Binder design against a copper(I)-binding protein

The target was a copper(I)-binding protein from Burkholderiaceae.

Target sequence: MRFISLLIGAVSFLSVCAHAQTIPAVTLPFETHAAYFSREVTSPTILDPQVFVHDKNARAERHWQGIEHVAGVRNAQVDDASATDLYTARGTPLGMTAGQWFTAGGIVILKPRADGREDVTVQLHGLKPGGKFSLFENHFDQQPTGFTPVDGKGSGNSFVADSNGFASVSMITPVRMNHANAVLVVYHSDNETHGSERGAIGETAHHQLIARVPDLQTN

Starting minibinder sequence: MSEFRRQMRKFVREHPSVKEFFKENYDEKEQFAKPFALVFGGHVGIPESEMEEVFEEFEEFVLSDEIFE

Predicted structure:
């Protein structure tokens, strides 16, 4: 009569089946687009290429990022007085002060999905209360640099800051971001969003905050 | 209750999406505590010299589950 042998070790093997490592979420701080731009062009001061202050001596010119601005305005600088009103390249009110514009900030959380998409969550403070914004993805591997809506289609990449200048926004991007990309917050000074397009840069659409995706976030 | 803790409760009450994020990511909440402390500090205007204490207190606020109260 043969006894059935119990294989106790087989149960132990099943219990140690380790979960496959997933790509972890990444949390990135936003910086001002002015700081990012000024570092990129090696400016001795932090200037914003897309927003302006009054300067009665400034001539009309085409300058930073190929943006044409009217006479009587110059590019804003981070050391401009906090209460200074900002203007568009057309000399129209931006609807924000320098202090409001340059002290905005926040984080972006990138959480990869198993299907190759990615959850993108932004938490933003210091925005214009009731202001209209949109999220774009920079493509630095393109020449010139590409910009696409973070949600892919441009149907859900816009938001309105609350009465406290805060925004908490989540969307799904169709392809996981990498070091060729950044998350970009665009302010709309005309209160109009354009889906998959940023708008007229320096005139009606202005890059306020950027978070570049670093290399160390891939498996 | 510390003054920072009182402000943290107000912040979450005024911005329910913060609480919702931590609910959806409960198993991972520890990794998000300090990033959200940075957002909290920026929102209320906490000086950088006080942020070390704010990071620690916000982390305790999250890990103790007080953020959900």
């Amino acid at each position: 009569m043969r006894f059935i042998s119990l294989l106790i070790g087989a149960v132990s093997f099943l219990s140690v089946c380790a979960h496959a490592q997933t790509i972890p979420a990444v949390t990135l701080p936003f910086e001002t687009h002015a700081a990012y731009f000024s570092r990129e062009v090696t400016s001795p001061t932090i200037l914003d290429p897309q927003v302006f202050v009054h300067d009665k001596n400034a001539r009309a010119e085409r300058h930073w990022q190929g943006i044409e601005h009217v006479a009587g305005v110059r590019n804003a600088q981070v050391d401009d007085a906090s209460a200074t009103d900002l203007y568009t390249a057309r000399g129209t009110p931006l609807g924000m002060t320098a202090g409001q514009w340059f002290t905005a900030g926040g984080i972006v959380i990138l959480k990869p999905r198993a299907d190759g998409r990615e959850d993108v969550t932004v938490q933003l403070h210091g925005l214009k209360p009731g202001g209209k914004f949109s999220l774009f993805e920079n493509h630095f591997d393109q020449q010139p640099t590409g910009f696409t809506p973070v949600d892919g289609k441009g149907s859900g990449n816009s938001f309105v800051a609350d009465s406290n200048g805060f925004a908490s926004v989540s969307m799904i991007t169709p392809v996981r971001m990498n070091h060729a990309n950044a998350v970009l917050v665009v302010y709309h000074s005309d209160n109009e969003t354009h889906g998959s397009e940023r708008g007229a840069i320096g005139e009606t659409a202005h890059h306020q905050l950027i978070a570049r995706v670093p290399d160390l976030q891939t498996n | 209750m510390s003054e920072f803790r009182r402000q943290m409760r107000k912040f979450v009450r005024e911005h329910p999406s913060v609480k919702e994020f931590f609910k959806e990511n409960y198993d991972e909440k520890e990794q998000f505590a300090k990033p959200f402390a940075l957002v909290f500090g920026g929102h209320v205007g906490i000086p950088e010299s006080e942020m070390e204490e704010v990071f620690e207190e916000f982390e305790e606020f999250v890990l103790s589950d007080e953020i959900f109260e």

All structures here were modeled, and every effect on binding is a prediction drawn from them, not a measurement.

Step 1 was A33I, in the binder's third helix, where A33 had no lasting contact with the target. In the prediction, the swap seemed not to matter for binding, and the starting design remained the running best. I33 did not engage the target either, so its extra hydrophobic bulk probably had nothing to act on.

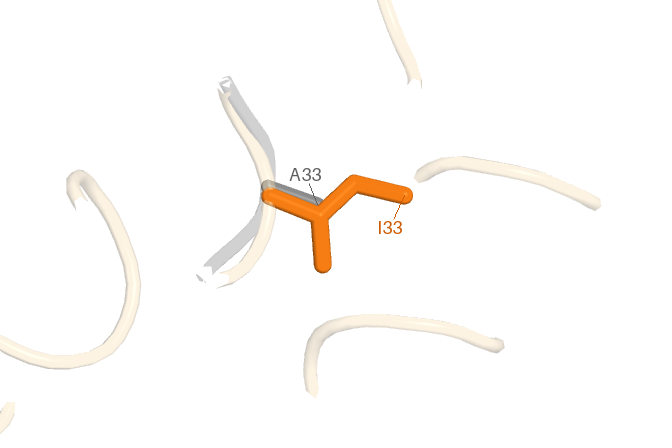
Close-up of A33I, with the old side chain gray and the new one orange; target residues, blue in close-ups, are too distant to be drawn here. Throughout, dashed lines are the polar contacts of just the one model drawn; the discussion ignores those that don't recur across predictions.

Step 2 was S17D, in the second helix, where S17 formed a hydrogen bond with target S168. The variant was predicted to lose affinity and was dropped. D17 still lay against target S168, but the hydrogen bond was gone. A small, neutral hydroxyl, able to donate as well as accept, may suit this partner better than a charged carboxylate.

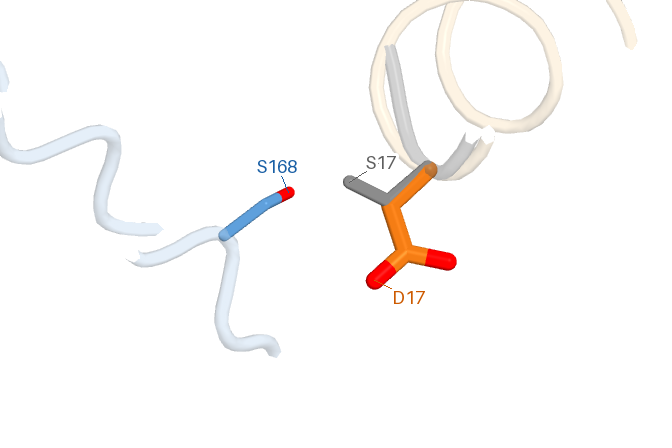
S17D beside target S168, with the old binder laid onto the new pose.

Step 3 was V39E, in the third helix, where V39 rested against target strand residues I107, Q123 and F166. The resulting binder was computed to be far looser than the running best and was set aside. It could not be placed reliably on the target, so no new contacts could be read. Burying a charge beside isoleucine and phenylalanine was a likely cost.

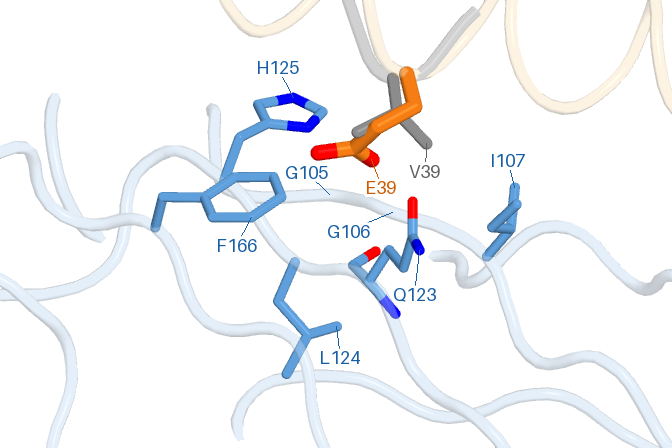
V39E among target residues including I107, Q123, H125 and F166.

Step 4 was H15M, in the loop after the first helix. H15 made a hydrogen bond to target D162 and leaned on target F166. Carrying H15M, the binder formed a weaker modeled interaction than the running best, which stayed in place. M15 touched target N164 and F166 but made no bond to D162, and binder H43 lost its contact with target F166. Nonpolar contact apparently could not make up for the histidine's hydrogen bond.

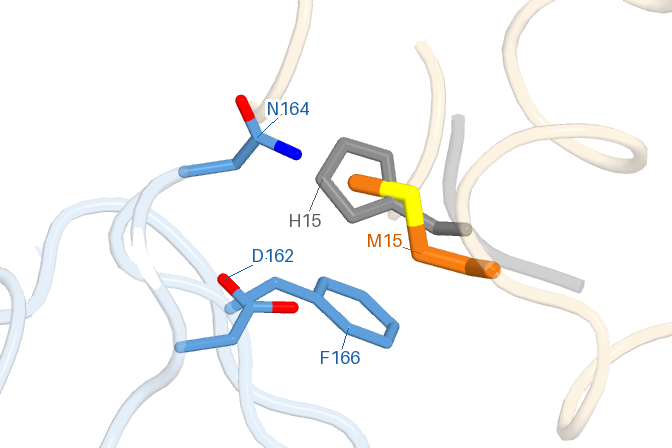
H15M with target D162, N164 and F166.

Step 5 was G42V, in the third helix, where G42 only grazed target H125. The swap seemed to hurt predicted binding severely and was not kept. V42 made fuller contact with target H125, to no benefit. Glycine may allow a close approach of the helix that a branched side chain obstructs.

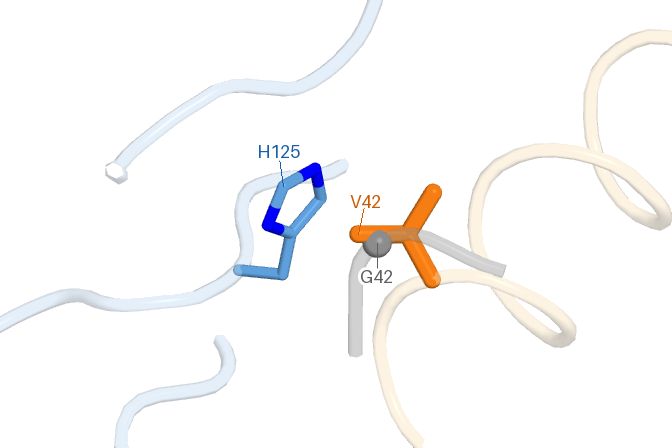
G42V next to target H125.

Step 6 was V39W, again replacing the valine that met target I107, Q123 and F166. The variant was expected to lose a great deal of affinity, and valine stayed. No dependable bound arrangement emerged. Tryptophan is uncharged and largely nonpolar, which suggested that the site limited size as well as charge.

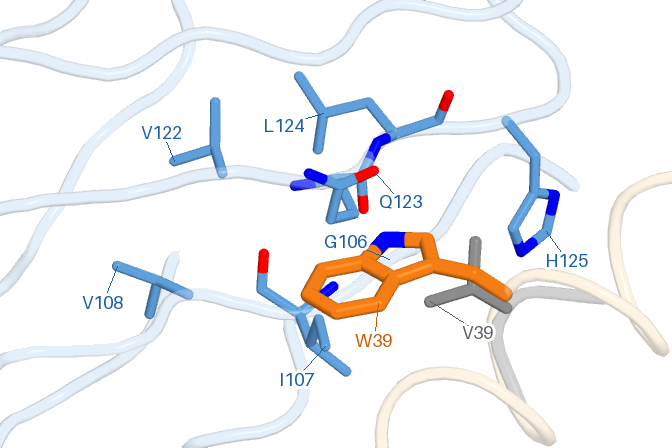
V39W laid onto the earlier design's pose, with target residues including I107, Q123 and H125.

Step 7 was Q31M, early in the third helix, where Q31 brushed A25 in a target loop. On evaluation, this binder was predicted to be much looser than the running best and was discarded. Its position on the target was too uncertain to assign contacts. The glutamine's faint contact did not explain so large a loss.

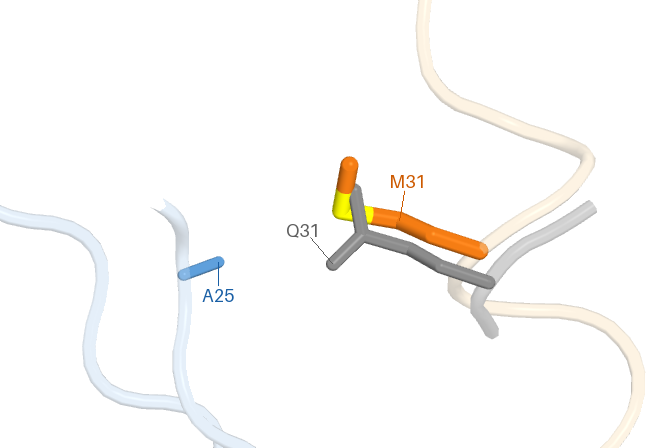
Q31M near target A25.

Step 8 was E14Y, in the first helix, where E14 lay just within reach of target loop residue N164. With E14Y, the computed interaction was far weaker than that of the running best, and glutamate was retained. Y14 touched target N164 just as lightly, so the contacts left the result unexplained. The glutamate may have helped stabilize the binder's own helix, which is rich in positive side chains.

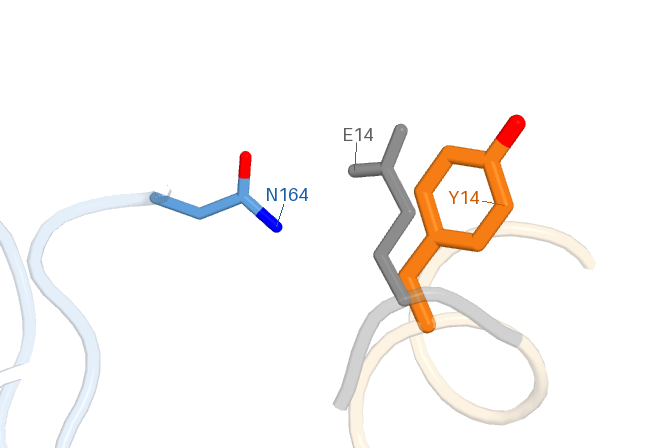
E14Y near target N164.

Step 9 was F32L, in the third helix, where F32 lay against target A25 and I109. The prediction pointed to serious harm to binding, and the swap was dropped. L32 kept target I109 but no longer reached A25. Binder H15 gained contact with target N164, but the hydrogen bonds from binder S17 to target S168 and from binder N25 to target K111 disappeared, as did the contact of binder F36 with target I109. Such scattered losses suggested that the aromatic ring helped seat the whole binder.

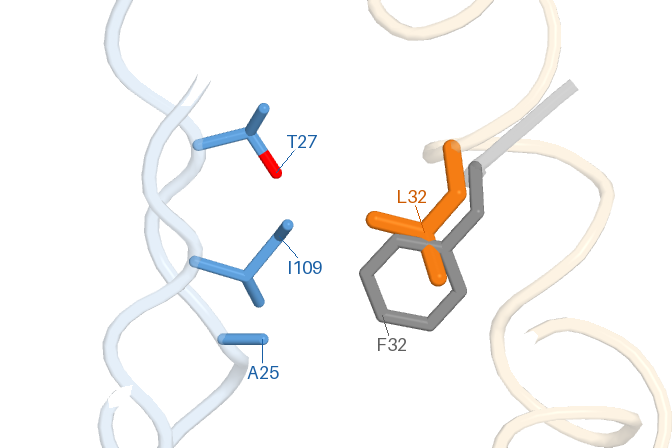
F32L with target A25, T27 and I109.

Step 10 was P35V, in the third helix, where P35 sat against target T27. The variant was predicted to suffer a large loss of affinity and was not carried forward. The modeled complex was too uncertain to show what V35 touched. Proline tends to bend a helix, and that shape may have fitted the neighboring binder residues to the target's strands.

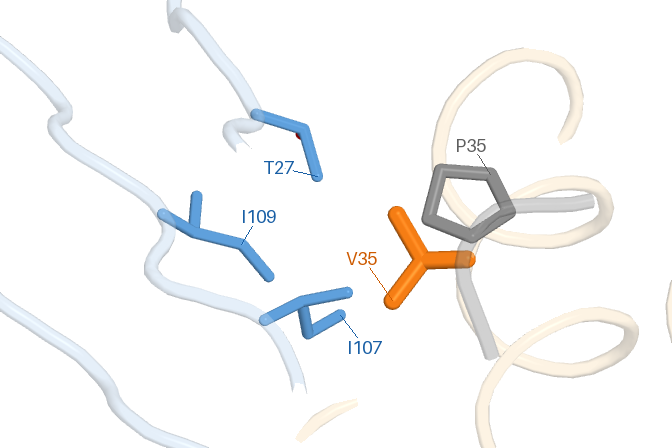
P35V laid onto the earlier design's pose, with target T27, I107 and I109.

Step 11 was F32Y, another swap of the phenylalanine that touched target A25 and I109. The resulting binder was predicted to be tighter than the running best and took its place. Y32 kept target I109 but not A25. Farther along the helix, binder V39 gained contact with target G106, and the backbone of binder G42 formed a hydrogen bond with target H125. Since leucine and tyrosine both gave up target A25, that contact could not account for their opposite outcomes. Keeping the ring probably mattered more, and the hydroxyl, which showed no hydrogen bond of its own to the target, may have shifted how the helix settled.

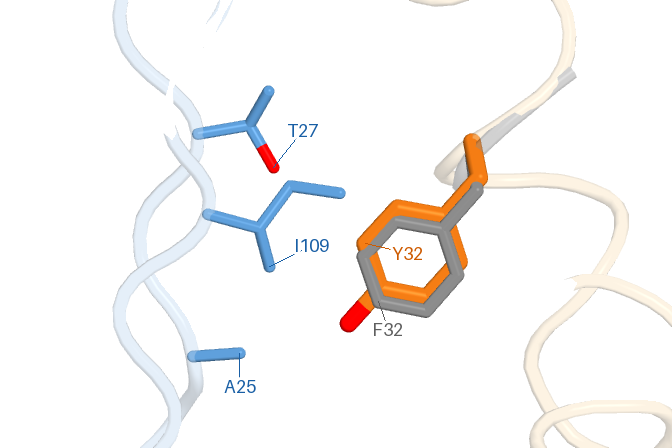
F32Y with target A25, T27 and I109.

Step 12 was E20N, made on the F32Y design. E20, in the second helix, had no consistent partner on the target. Carrying E20N, the binder formed a modeled interaction that roughly matched that of the running best, and the swap was not adopted. N20 also stayed clear of the target, so the charge here seemed to contribute little.

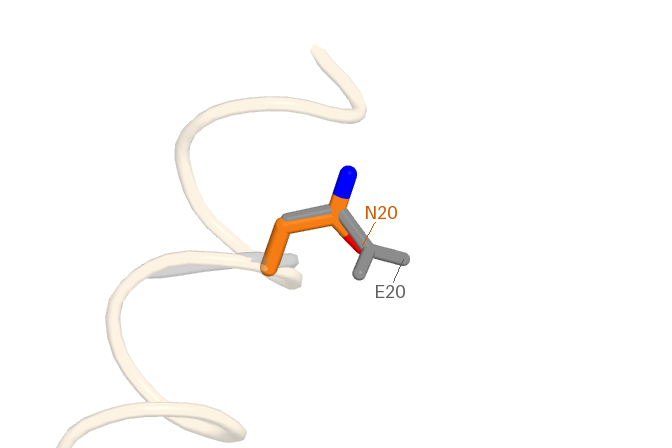
E20N, with no target residue close enough to be drawn.

Step 13 was E28I, in the loop before the third helix, where E28 formed a salt bridge with target K111. The swap seemed to hurt computed binding badly and was rejected. I28 found no stable contact with the target. Binder H43 picked up target N164, but binder P35 lost target I107, binder V39 lost target G106, and the backbone bond from binder G42 to target H125 was gone. The salt bridge, which isoleucine cannot form, probably tethered one end of the third helix and kept the rest aligned.

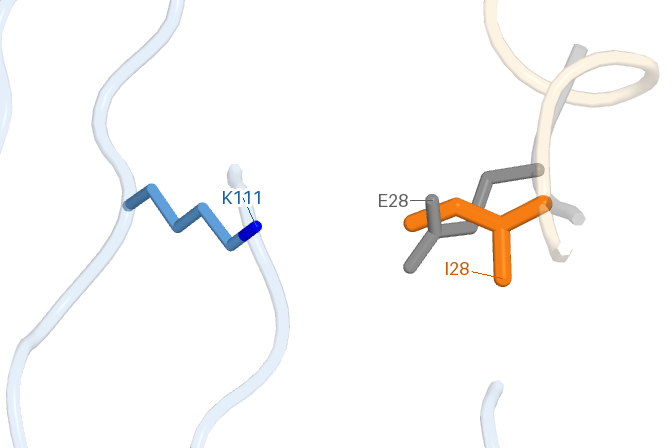
E28I with target K111.

Step 14 was F21W, in the second helix, where F21 pressed against target I109 and T121. The variant was predicted to gain affinity and became the running best, now carrying F21W+F32Y. W21 kept both contacts and also reached target K111, while binder H43 lost contact with target F166. The larger indole ring likely covered more of the strand surface, perhaps including the nonpolar stem of the lysine.

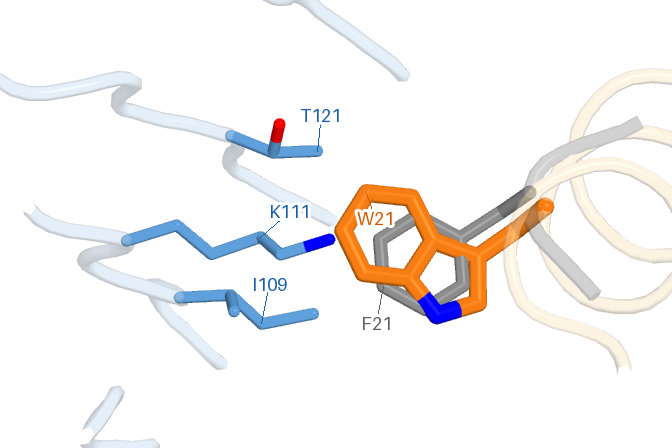
F21W with target I109, K111 and T121.

Step 15 was V39F, made on F21W+F32Y, in which V39 still met target I107, Q123 and F166. This binder was computed to be far looser than the running best, and valine was kept. As with glutamate and tryptophan, no trustworthy placement on the target was found. All three replacements were longer than valine and lacked its branching next to the backbone, so a snug site with little spare room was the simplest shared explanation.

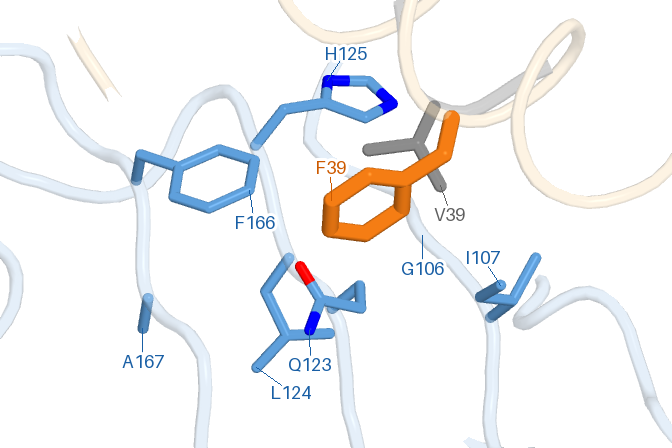
V39F laid onto the earlier design's pose, with target residues including I107, Q123, H125 and F166.

Step 16 was K29R, at the start of the third helix, where K29 made no persistent contact with the target. With K29R, the predicted interaction was about as strong as that of the running best, which was left unchanged. R29 did not engage the target either, and binder H43 lost its contact with target H125 at no evident cost. Exchanging one positive side chain for another away from the interface presumably altered little.

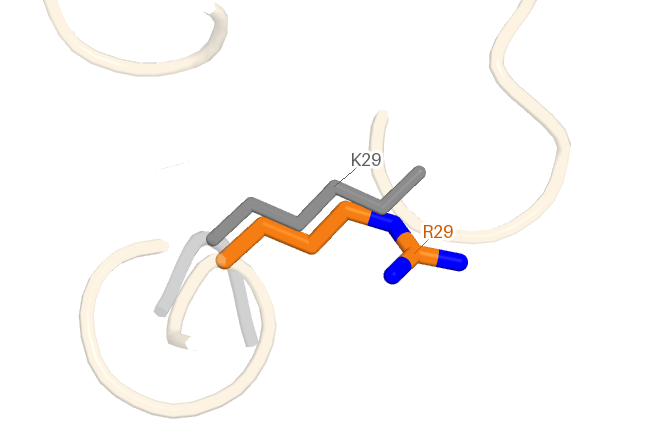
K29R, with no target residue near enough to be shown.

The best design overall was F21W+F32Y. It was predicted to bind more tightly than the starting design, and its interface was modeled with confidence.

Final sequence: MSEFRRQMRKFVREHPSVKEWFKENYDEKEQYAKPFALVFGGHVGIPESEMEEVFEEFEEFVLSDEIFE

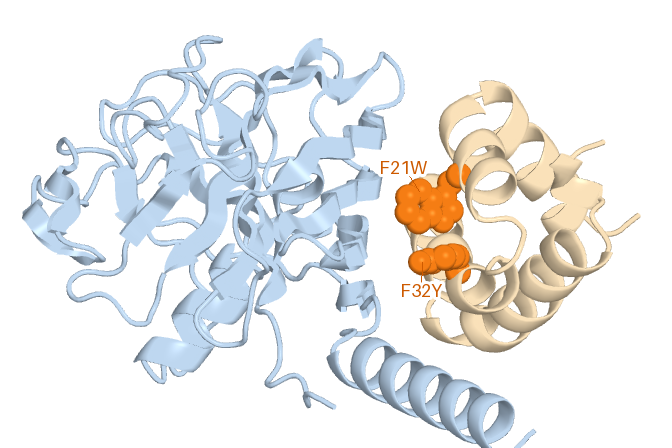
The whole final complex, with the target pale blue, the binder pale orange and the side chains changed by F21W+F32Y as orange spheres.

Taken together, the predictions favored a binder that laid aromatic and small nonpolar side chains across the target's strands, around target I107, I109 and F166. Beside target I109, they preferred tryptophan at binder position 21 and tyrosine at 32 over phenylalanine, and strongly disfavored leucine at 32. Along the third helix they favored compact residues: proline at 35 against target T27 and I107, valine at 39 against target I107, Q123 and F166, and glycine at 42 with its backbone bonded to target H125. Binder F11 on target F166 and binder F36 on target I107, I109 and Q123 added to this surface, though neither was varied.

Around that core, the predictions favored matched polar partners: binder H15 with target D162, binder S17 with target S168, and binder E28 with target K111, to which the untested binder N25 also bonded. They argued against nonpolar replacements at binder positions 15 and 28, aspartate at 17, longer side chains at 39, and valine at 35 or 42. They also strongly disfavored E14Y and Q31M, so a faint contact did not mean that a position was free to change. The swaps at binder positions 20, 29 and 33, which had no lasting contact with the target, left predicted binding about where it was.